Mutational analysis of a nanobody designed against a chromo domain-containing protein

The target is a chromo domain-containing protein from Agaricomycetes.

Target sequence: MRPPPDLFNGEEEYKVEVIVGHKTTQGGIRYQIKWKGYSSAENTWEPESALIPNAKEILQQYKKAKKLQ

Starting nanobody (VHH), numbered sequentially rather than by an antibody scheme: DVQLVESGGGLVQPGGSLRLSCAASGDTSNIRKMGWYRQAPGKQRELVATINGFGETYYADSVKGRFTISRDNAKNTVYLQMNSLRPEDTAVYYCNAQVLGEGLTMRKYWGQGTLVTVSS

The two are predicted to dock like this:
């Protein structure tokens, strides 16, 4: 866990650890992201378009394992 | 950037209630989750509650059934209703926003904190 928020807002970035799930929303399929170094309570749901530029291999392996198109 | 402003802290007797507010402003379009953390003196910061854009919530076990997070359906404002307060809830409460950044990164933004003191 990081120290209190009197530190640099917005300058600390968290990298993807793993994709842990998916769901279909009105705006399309979303992937649940576990962020490196943080608890699962801090996971977020991200659209495919957010994953393609920087995590395409992780996404494709997840889709293959779950038999998604 | 995102700016967060908390309000609502104060001194309250055990068993009492307080309602915290946090308003987000600035570049708010990529906020994925907002929530509350707290830190008591000499202790590590802990997650208290979160709410995402789908209305899904999370609560730490220590506050389940006593605290309720909610958000204004028209604004980037979240609230923490704190009921049945106990001395161990005494802490500085920080609003947090998780914002998706470039390169598939998650950025956290923090408020300045609001002190809640539960004491007889």
């Amino acid at each position: 866990m990081r120290p209190p928020p009197d530190l640099f807002n917005g300058e600390e970035e968290y990298k993807v650890e793993v994709i842990v799930g998916h769901k279909t929303t009105q705006g399309g399929i979303r992937y649940q992201i576990k962020w490196k170094g943080y608890s699962s309570a801090e996971n977020t749901w991200e659209p495919e378009s957010a994953l393609i530029p920087n995590a395409k291999e992780i996404l494709q392996q997840y889709k293959k394992a779950k038999k998604l198109q | 950037d995102v700016q967060l402003v908390e309000s609502g802290g104060g001194l309250v007797q055990p068993g009492g209630s307080l309602r915290l507010s946090c308003a987000a402003s600035g570049d708010t379009s990529n906020i994925r989750k907002m929530g509350w953390y707290r830190q008591a003196p000499g202790k590590q910061r802990e997650l208290v509650a979160t709410i995402n854009g789908f209305g899904e919530t999370y609560y730490a076990d220590s506050v389940k059934g006593r605290f309720t997070i909610s958000r204004d359906n028209a604004k980037n404002t979240v609230y923490l209703q704190m009921n049945s307060l106990r001395p161990e809830d005494t802490a500085v409460y920080y609003c947090n926003a998780q914002v998706l950044g470039e390169g598939l990164t998650m950025r956290k933004y923090w408020g300045q904190g609001t002190l809640v003191t539960v004491s007889s």

All structures and binding effects described here are predicted by a model, not measured in experiments.

The first variant carries R107K in CDR3, where the binder's Arg107 lies against target Gly10 and Glu13 and forms a salt bridge with the latter. Predicted affinity is essentially unchanged, and the starting design remains the parent sequence, on which further mutations are made. Lys107 loses Gly10 but keeps the salt bridge, suggesting that either cation can pair with Glu13.

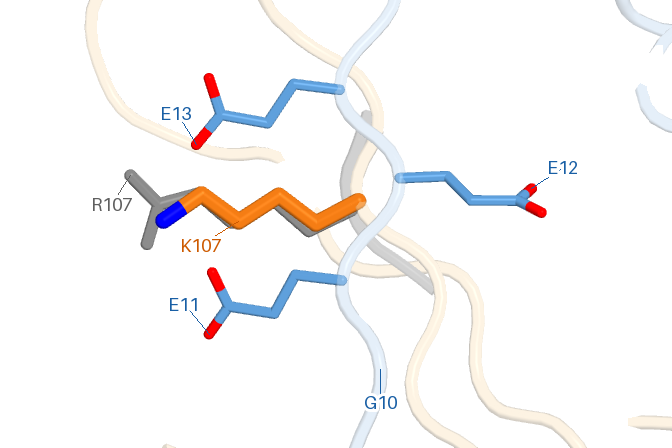
R107K beside target Gly10, Glu11, Glu12 and Glu13, with the old side chain in gray, the new one in orange and target residues in blue. The close-ups each come from a single predicted structure, whose polar contacts are dashed; the discussion ignores those that don't recur across predictions.

Y109L replaces a CDR3 tyrosine that rests on Asn9 and Gly10 of the target. The modelled interaction stays about as strong, and the mutation is not kept. Leu109 makes no lasting contact with the target, so the ring's contacts probably contribute little.

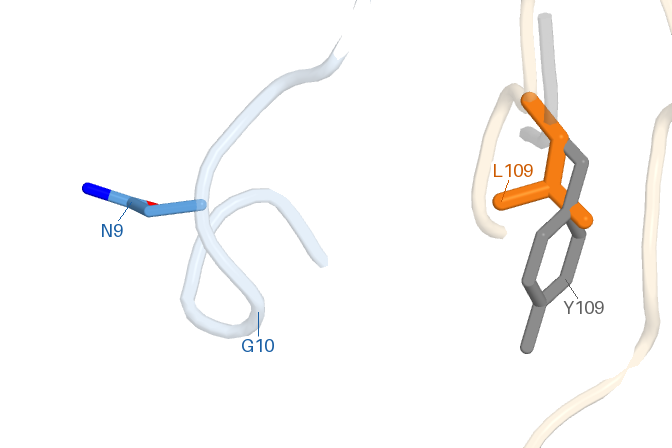
Y109L with target Asn9 and Gly10.

Q98M changes a CDR3 glutamine that hydrogen-bonds to the backbone of target Glu42. This variant is predicted to bind more tightly and becomes the parent sequence. Met98 trades the hydrogen bond for packing against target Tyr38 and Glu42. Elsewhere, the backbone of binder Met106 gains a hydrogen bond to Tyr38, and binder Leu104 reaches target Asn54. A flexible nonpolar side chain may suit the surface beside the tyrosine ring better than an amide, which is costly to strip of water.

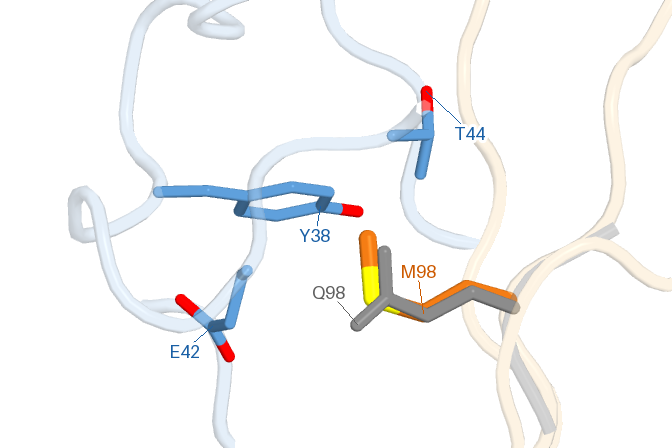
Q98M with target Tyr38, Glu42 and Thr44.

R32S/M98K alters that methionine together with Arg32 of CDR1, which contacts target Thr44, forms a salt bridge with Glu46 and lies near the like charge of Arg30. By the model, the variant is far less likely to bind, and it is discarded. It cannot be placed reliably on the target. Removing a salt bridge and putting a charge at a packing position could each be harmful, but their effects are not separated.

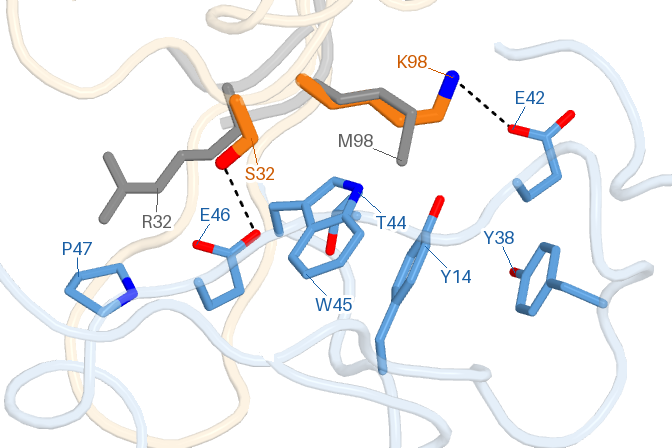
R32S/M98K with target residues including Tyr38, Glu42, Thr44 and Glu46.

L104A/R107H changes two CDR3 residues. Leu104 sits among target Val16, Trp35, Ala50, Leu51 and Asn54, while Arg107 now contacts target Glu12 as well as its salt-bridge partner Glu13. Predicted affinity increases, and both mutations enter the parent sequence. Ala104 and His107 only graze the target, but the binder's framework Arg45 gains a salt bridge with target Asp6, and its Leu100 meets target Ala50. The lost contacts do not explain an improvement. Smaller side chains may let the loop settle differently, though neither mutation can be credited alone.

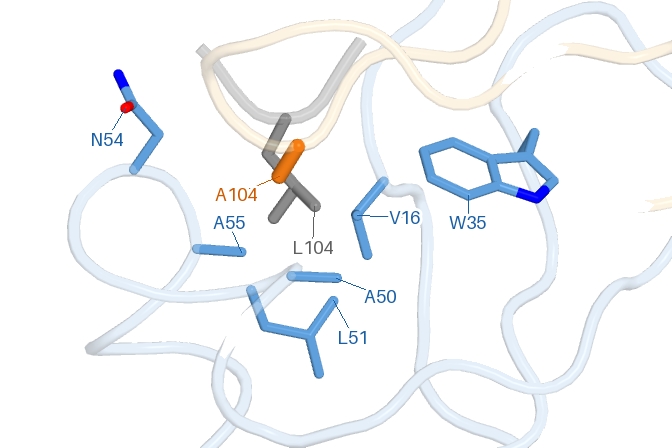
L104A with target Val16, Trp35, Ala50, Leu51, Asn54 and Ala55.

Y58W/T105I combines a mutation at CDR2 Tyr58, which touches target Ala41, with one at CDR3 Thr105, which touches target Glu13. Predicted binding is much weaker, so the parent sequence stands. Trp58 still meets Ala41, Ile105 lies against target Lys15 instead, and binder Leu100 loses target Ala50. This variant by itself does not show which mutation is responsible.

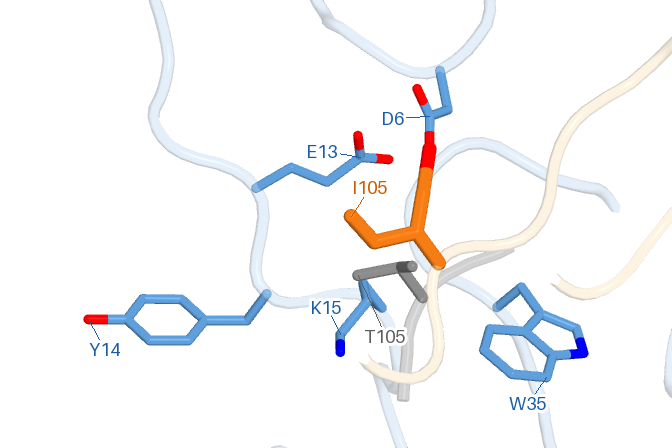
T105I in the double variant, with target Asp6, Glu13, Tyr14, Lys15 and Trp35.

T105I is next made alone, at the same threonine beside target Glu13. The modelled interaction again gets much weaker, and the mutation is dropped. Ile105 retains the Glu13 contact, while binder Met106 loses target Thr44. Target Arg30 gains a contact with binder Phe54 and is no longer close to binder Arg32. This mutation is enough to account for the preceding loss, perhaps because exchanging a hydroxyl for a larger nonpolar group disturbs the seating of CDR3.

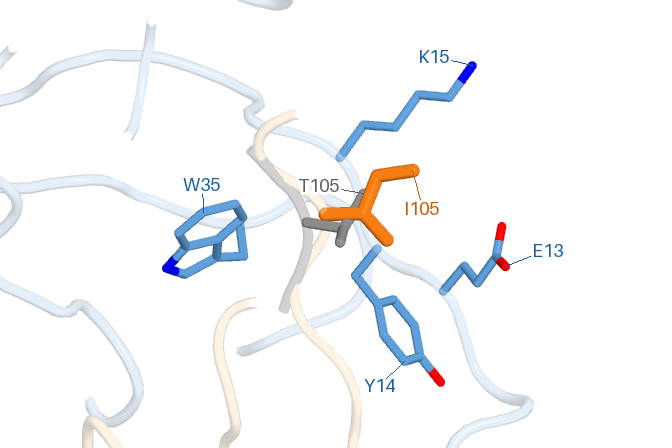
T105I alone, with target Glu13, Tyr14, Lys15 and Trp35.

Y58W alone enlarges the CDR2 ring that rests on target Ala41. Predicted affinity hardly moves, and the parent sequence keeps tyrosine. Trp58 holds the same contact, binder Lys33 and Leu47 now touch target Glu42, and binder His107 hydrogen-bonds to the backbone of target Gly10. These additions bring no evident benefit, and either aromatic ring seems adequate to cover the small alanine.

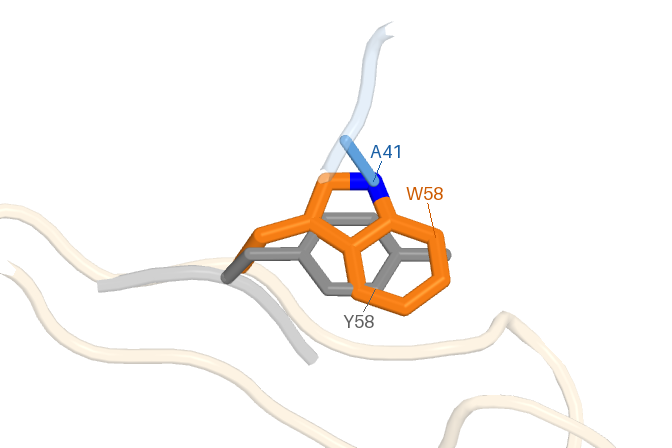
Y58W with target Ala41.

R32K exchanges one cation for another at the CDR1 position that contacts target Thr44 and pairs with Glu46. The variant is predicted to bind much more weakly and is set aside. Lys32 preserves those contacts, salt bridge included, but others disappear: binder Arg45 with target Asp6, binder Phe54 with target Thr25, and binder Leu100 with target Ala50. Charge alone appears insufficient here. Arginine's longer reach and flat guanidinium group may hold the binder in an orientation that supports the wider interface.

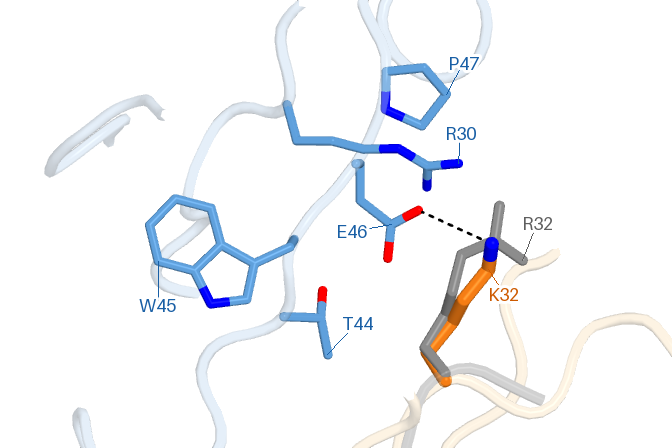
R32K with target Arg30, Thr44, Trp45, Glu46 and Pro47.

K108F replaces a CDR3 lysine that lies along target Tyr38 and forms a salt bridge with Glu42. Predicted affinity decreases, and lysine is retained. Phe108 contacts target Tyr14 and Tyr38 but cannot pair with the glutamate. Binder Met98 and Met106 both lose their packing against Tyr38, and binder Arg45 loses its salt bridge. The ring probably crowds its neighbours in addition to removing a useful charge.

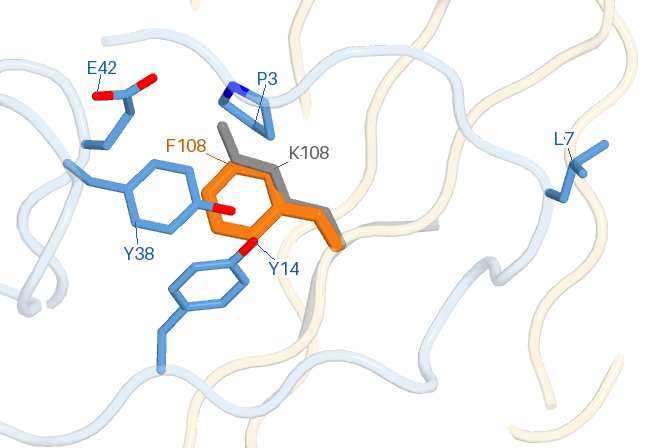
K108F with target Pro3, Leu7, Tyr14, Tyr38 and Glu42.

R32M/F54Y mutates the CDR1 arginine paired with target Glu46 and also CDR2 Phe54, which sits against target Lys23, Thr25 and Trp45. The model makes binding far less likely, and neither mutation is kept. No dependable bound arrangement emerges. Loss of the arginine is a plausible cause given the R32K result, although the added hydroxyl at position 54 is not tested separately.

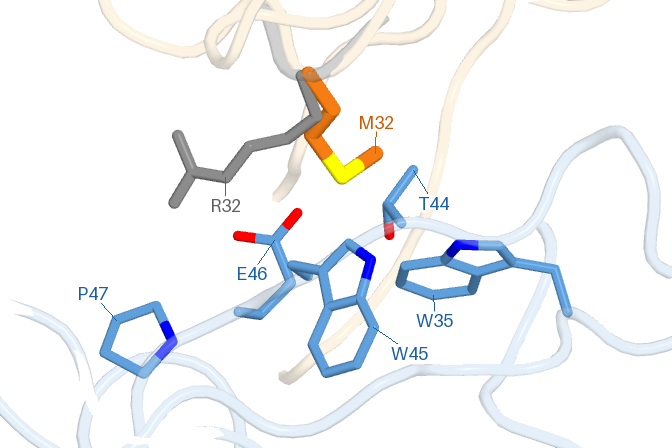
R32M with target Trp35, Thr44, Trp45, Glu46 and Pro47.

T105D/M106W changes adjacent CDR3 residues. Thr105 touches target Glu13, while Met106 forms a backbone-to-backbone hydrogen bond with target Tyr14 and fits its side chain against Trp35, Tyr38 and Thr44. Predicted binding is far weaker, leaving the parent sequence as it is. The binder's position is too uncertain to assign contacts. Aspartate could be repelled by Glu13 and tryptophan could be too bulky for the methionine's site, and either or both may matter.

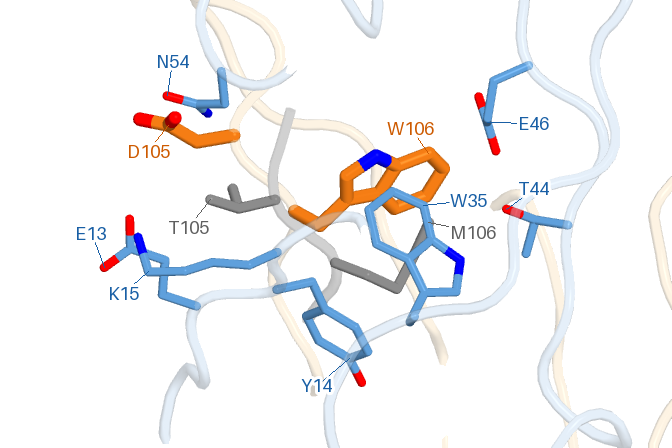
T105D/M106W with target residues including Glu13, Tyr14, Trp35 and Thr44.

N52D introduces a negative charge at a CDR2 asparagine that only brushes target Trp45. The modelled interaction gets stronger, and this variant becomes the parent sequence. Asp52 remains just as peripheral, while binder Phe54 gains contact with target Arg30 and binder Arg45 loses its salt bridge to target Asp6. Direct contacts do not clearly explain the gain. One possibility is longer-range attraction to the target's Lys23 and Arg30, which lie near CDR2.

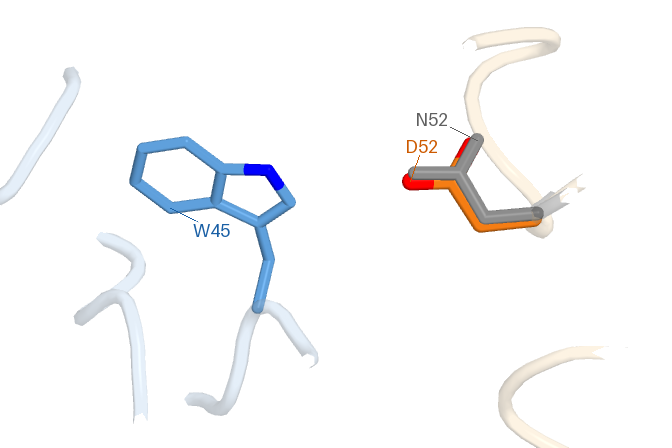
N52D with target Trp45.

M106I puts a branched side chain in place of the CDR3 methionine that contacts target Trp35, Tyr38 and Thr44. There is no appreciable change in predicted affinity, and methionine stays. Ile106 gives up Thr44 and the hydrogen bond to Tyr38, but keeps the backbone bond to target Tyr14 and the packing against Trp35 and Tyr38. The retained interactions are probably the more important ones.

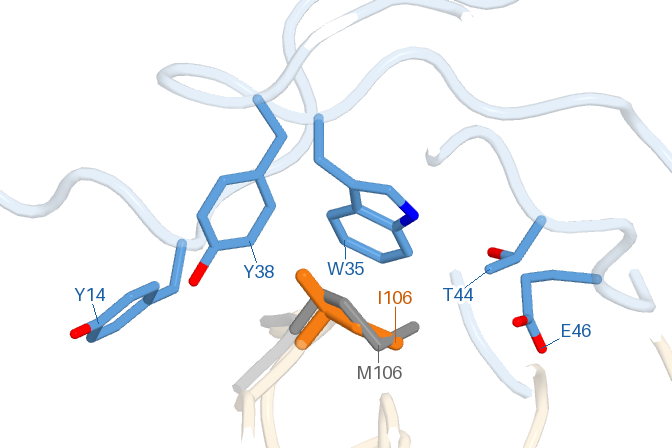
M106I with target Tyr14, Trp35, Tyr38, Thr44 and Glu46.

E56D shortens a CDR2 glutamate that forms a salt bridge with target Lys23 and a hydrogen bond with Trp45. The variant is predicted to bind about as tightly as the parent sequence and is not adopted. Asp56 scarcely reaches either partner. These polar bonds may be worth little in competition with water, or a nearby negative charge may suffice.

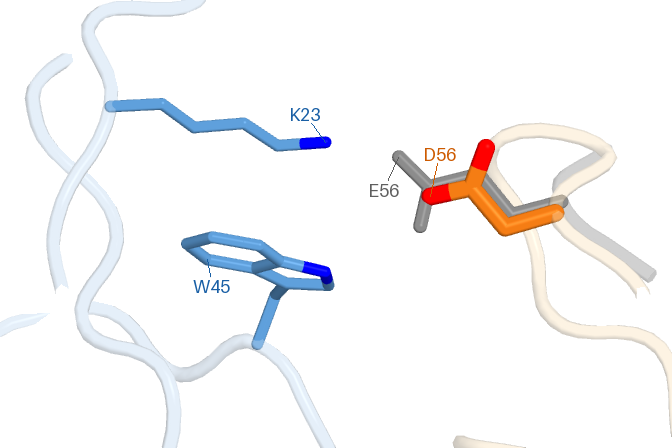
E56D with target Lys23 and Trp45.

F54I/L100F alters two hydrophobic residues. Phe54 in CDR2 contacts target Lys23, Thr25, Arg30 and Trp45, and Leu100 in CDR3 contacts target Trp35 and Ala50. Predicted affinity decreases sharply, and the pair is rejected. Ile54 keeps only a marginal contact with Lys23, whereas Phe100 holds the leucine's partners and adds target Glu46. The hydrogen bonds from binder Glu56 to Trp45 and from binder Met106 to Tyr38 vanish, although His107 gains one to target Gly10. The pattern points toward loss of the ring at position 54, but crowding at position 100 cannot be excluded.

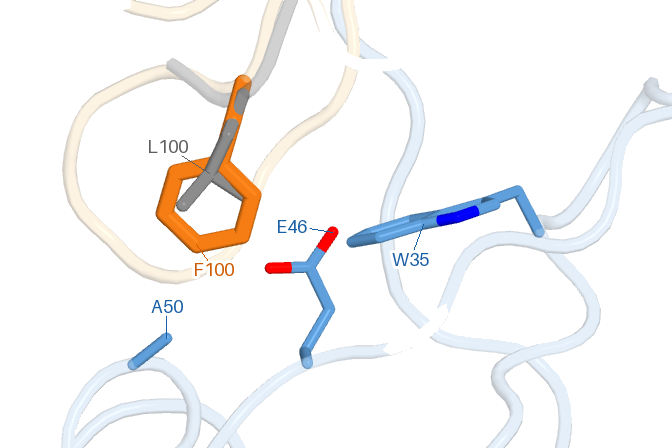
L100F with target Trp35, Glu46 and Ala50.

T105A trims the CDR3 threonine, which in the current parent sequence makes only light contact with target Tyr14, Lys15 and Trp35. Predicted binding is weaker, so threonine remains. Ala105 rests against target Glu13, and the backbone of binder Met106 loses its hydrogen bond to target Tyr38. Since both a larger and a smaller nonpolar residue fare worse, threonine's hydroxyl and modest size may help shape the loop.

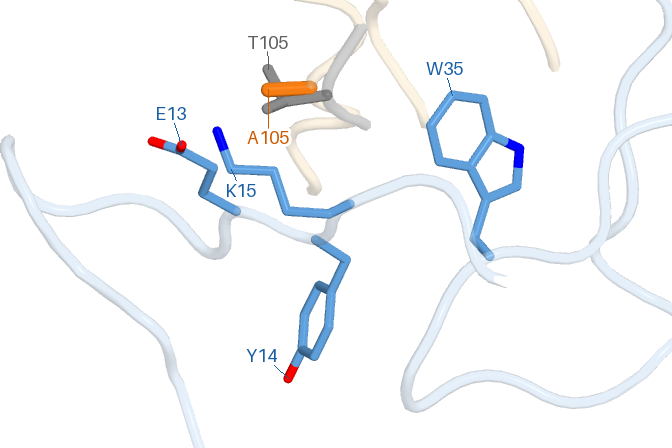
T105A with target Glu13, Tyr14, Lys15 and Trp35.

G103D adds a side chain to a CDR3 glycine lying just within reach of target Asn54. The modelled interaction gets weaker, and the mutation is not carried forward. Asp103 makes fuller contact with Asn54 but brings its charge close to target Glu13. Repulsion is a likely cause, and the loop may also need glycine's backbone flexibility.

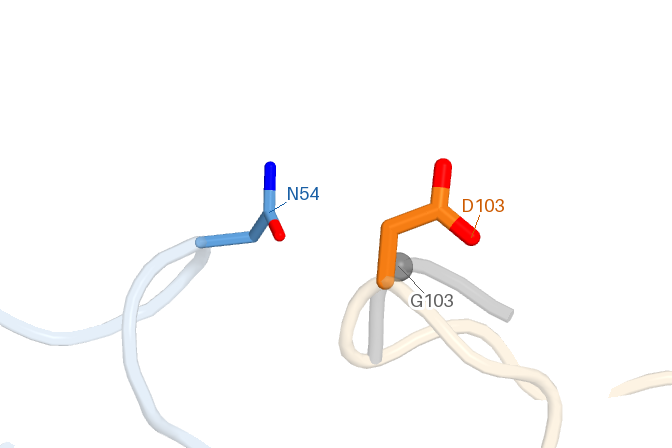
G103D with target Asn54.

R32K/Y58F changes the CDR1 arginine that contacts target Thr44 and Glu46 and removes the hydroxyl from the CDR2 tyrosine on target Ala41. The variant is predicted to bind far more weakly, and the parent sequence is retained. Both new residues keep the local contacts, but binder Leu100 loses target Ala50 and binder Met106 loses its hydrogen bond to target Tyr38. R32K alone causes a large loss in an earlier parent sequence, so it is the more likely cause here.

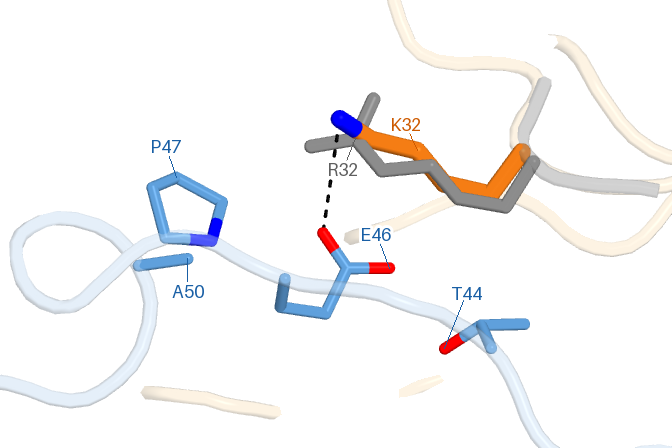
R32K in the double variant, with target Thr44, Glu46, Pro47 and Ala50.

The best design overall carries N52D/Q98M/L104A/R107H. It is predicted to bind much more tightly than the starting nanobody, and its interface is modelled with confidence.

Final sequence: DVQLVESGGGLVQPGGSLRLSCAASGDTSNIRKMGWYRQAPGKQRELVATIDGFGETYYADSVKGRFTISRDNAKNTVYLQMNSLRPEDTAVYYCNAMVLGEGATMHKYWGQGTLVTVSS

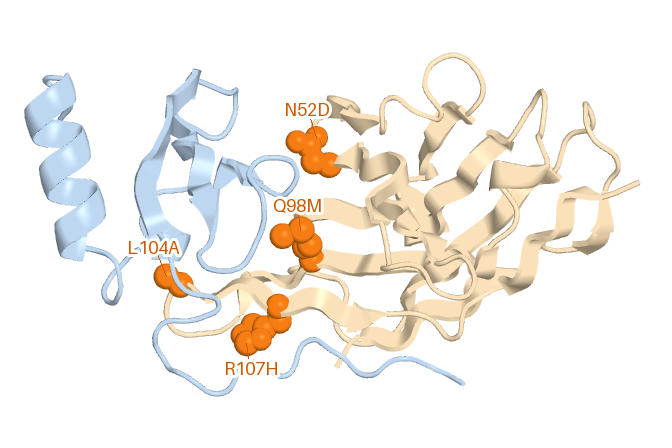
The final complex, with the target in pale blue, the binder in pale orange and the side chains that differ from the start as orange spheres.

The predictions favor a binder whose CDR3 covers the target's Trp35 and Tyr38 with medium-sized nonpolar side chains: methionine at 98, leucine at 100, and methionine or isoleucine at 106, where the backbone also bonds to target Tyr14. Around this patch they favor two cations, Lys108 for target Glu42 and, at position 32, specifically arginine for target Glu46. In CDR2 the preferred design places Phe54 against target Trp45 and its neighbours, an aspartate at 52, either acidic residue at 56, and tyrosine or tryptophan at 58. Binder Lys33 and Tyr37 supply hydrogen bonds to the target loop from Ala41 to Asn43, though their importance is untested.

The predictions also favor Ala104 and His107 as a pair, despite their lighter contacts, and are indifferent between tyrosine and leucine at 109. They disfavor replacing Arg32 even with lysine, exchanging Thr105 for a nonpolar residue, placing an aspartate at 103 near target Glu13, trading the charge at 108 for a ring, and combining isoleucine at 54 with phenylalanine at 100.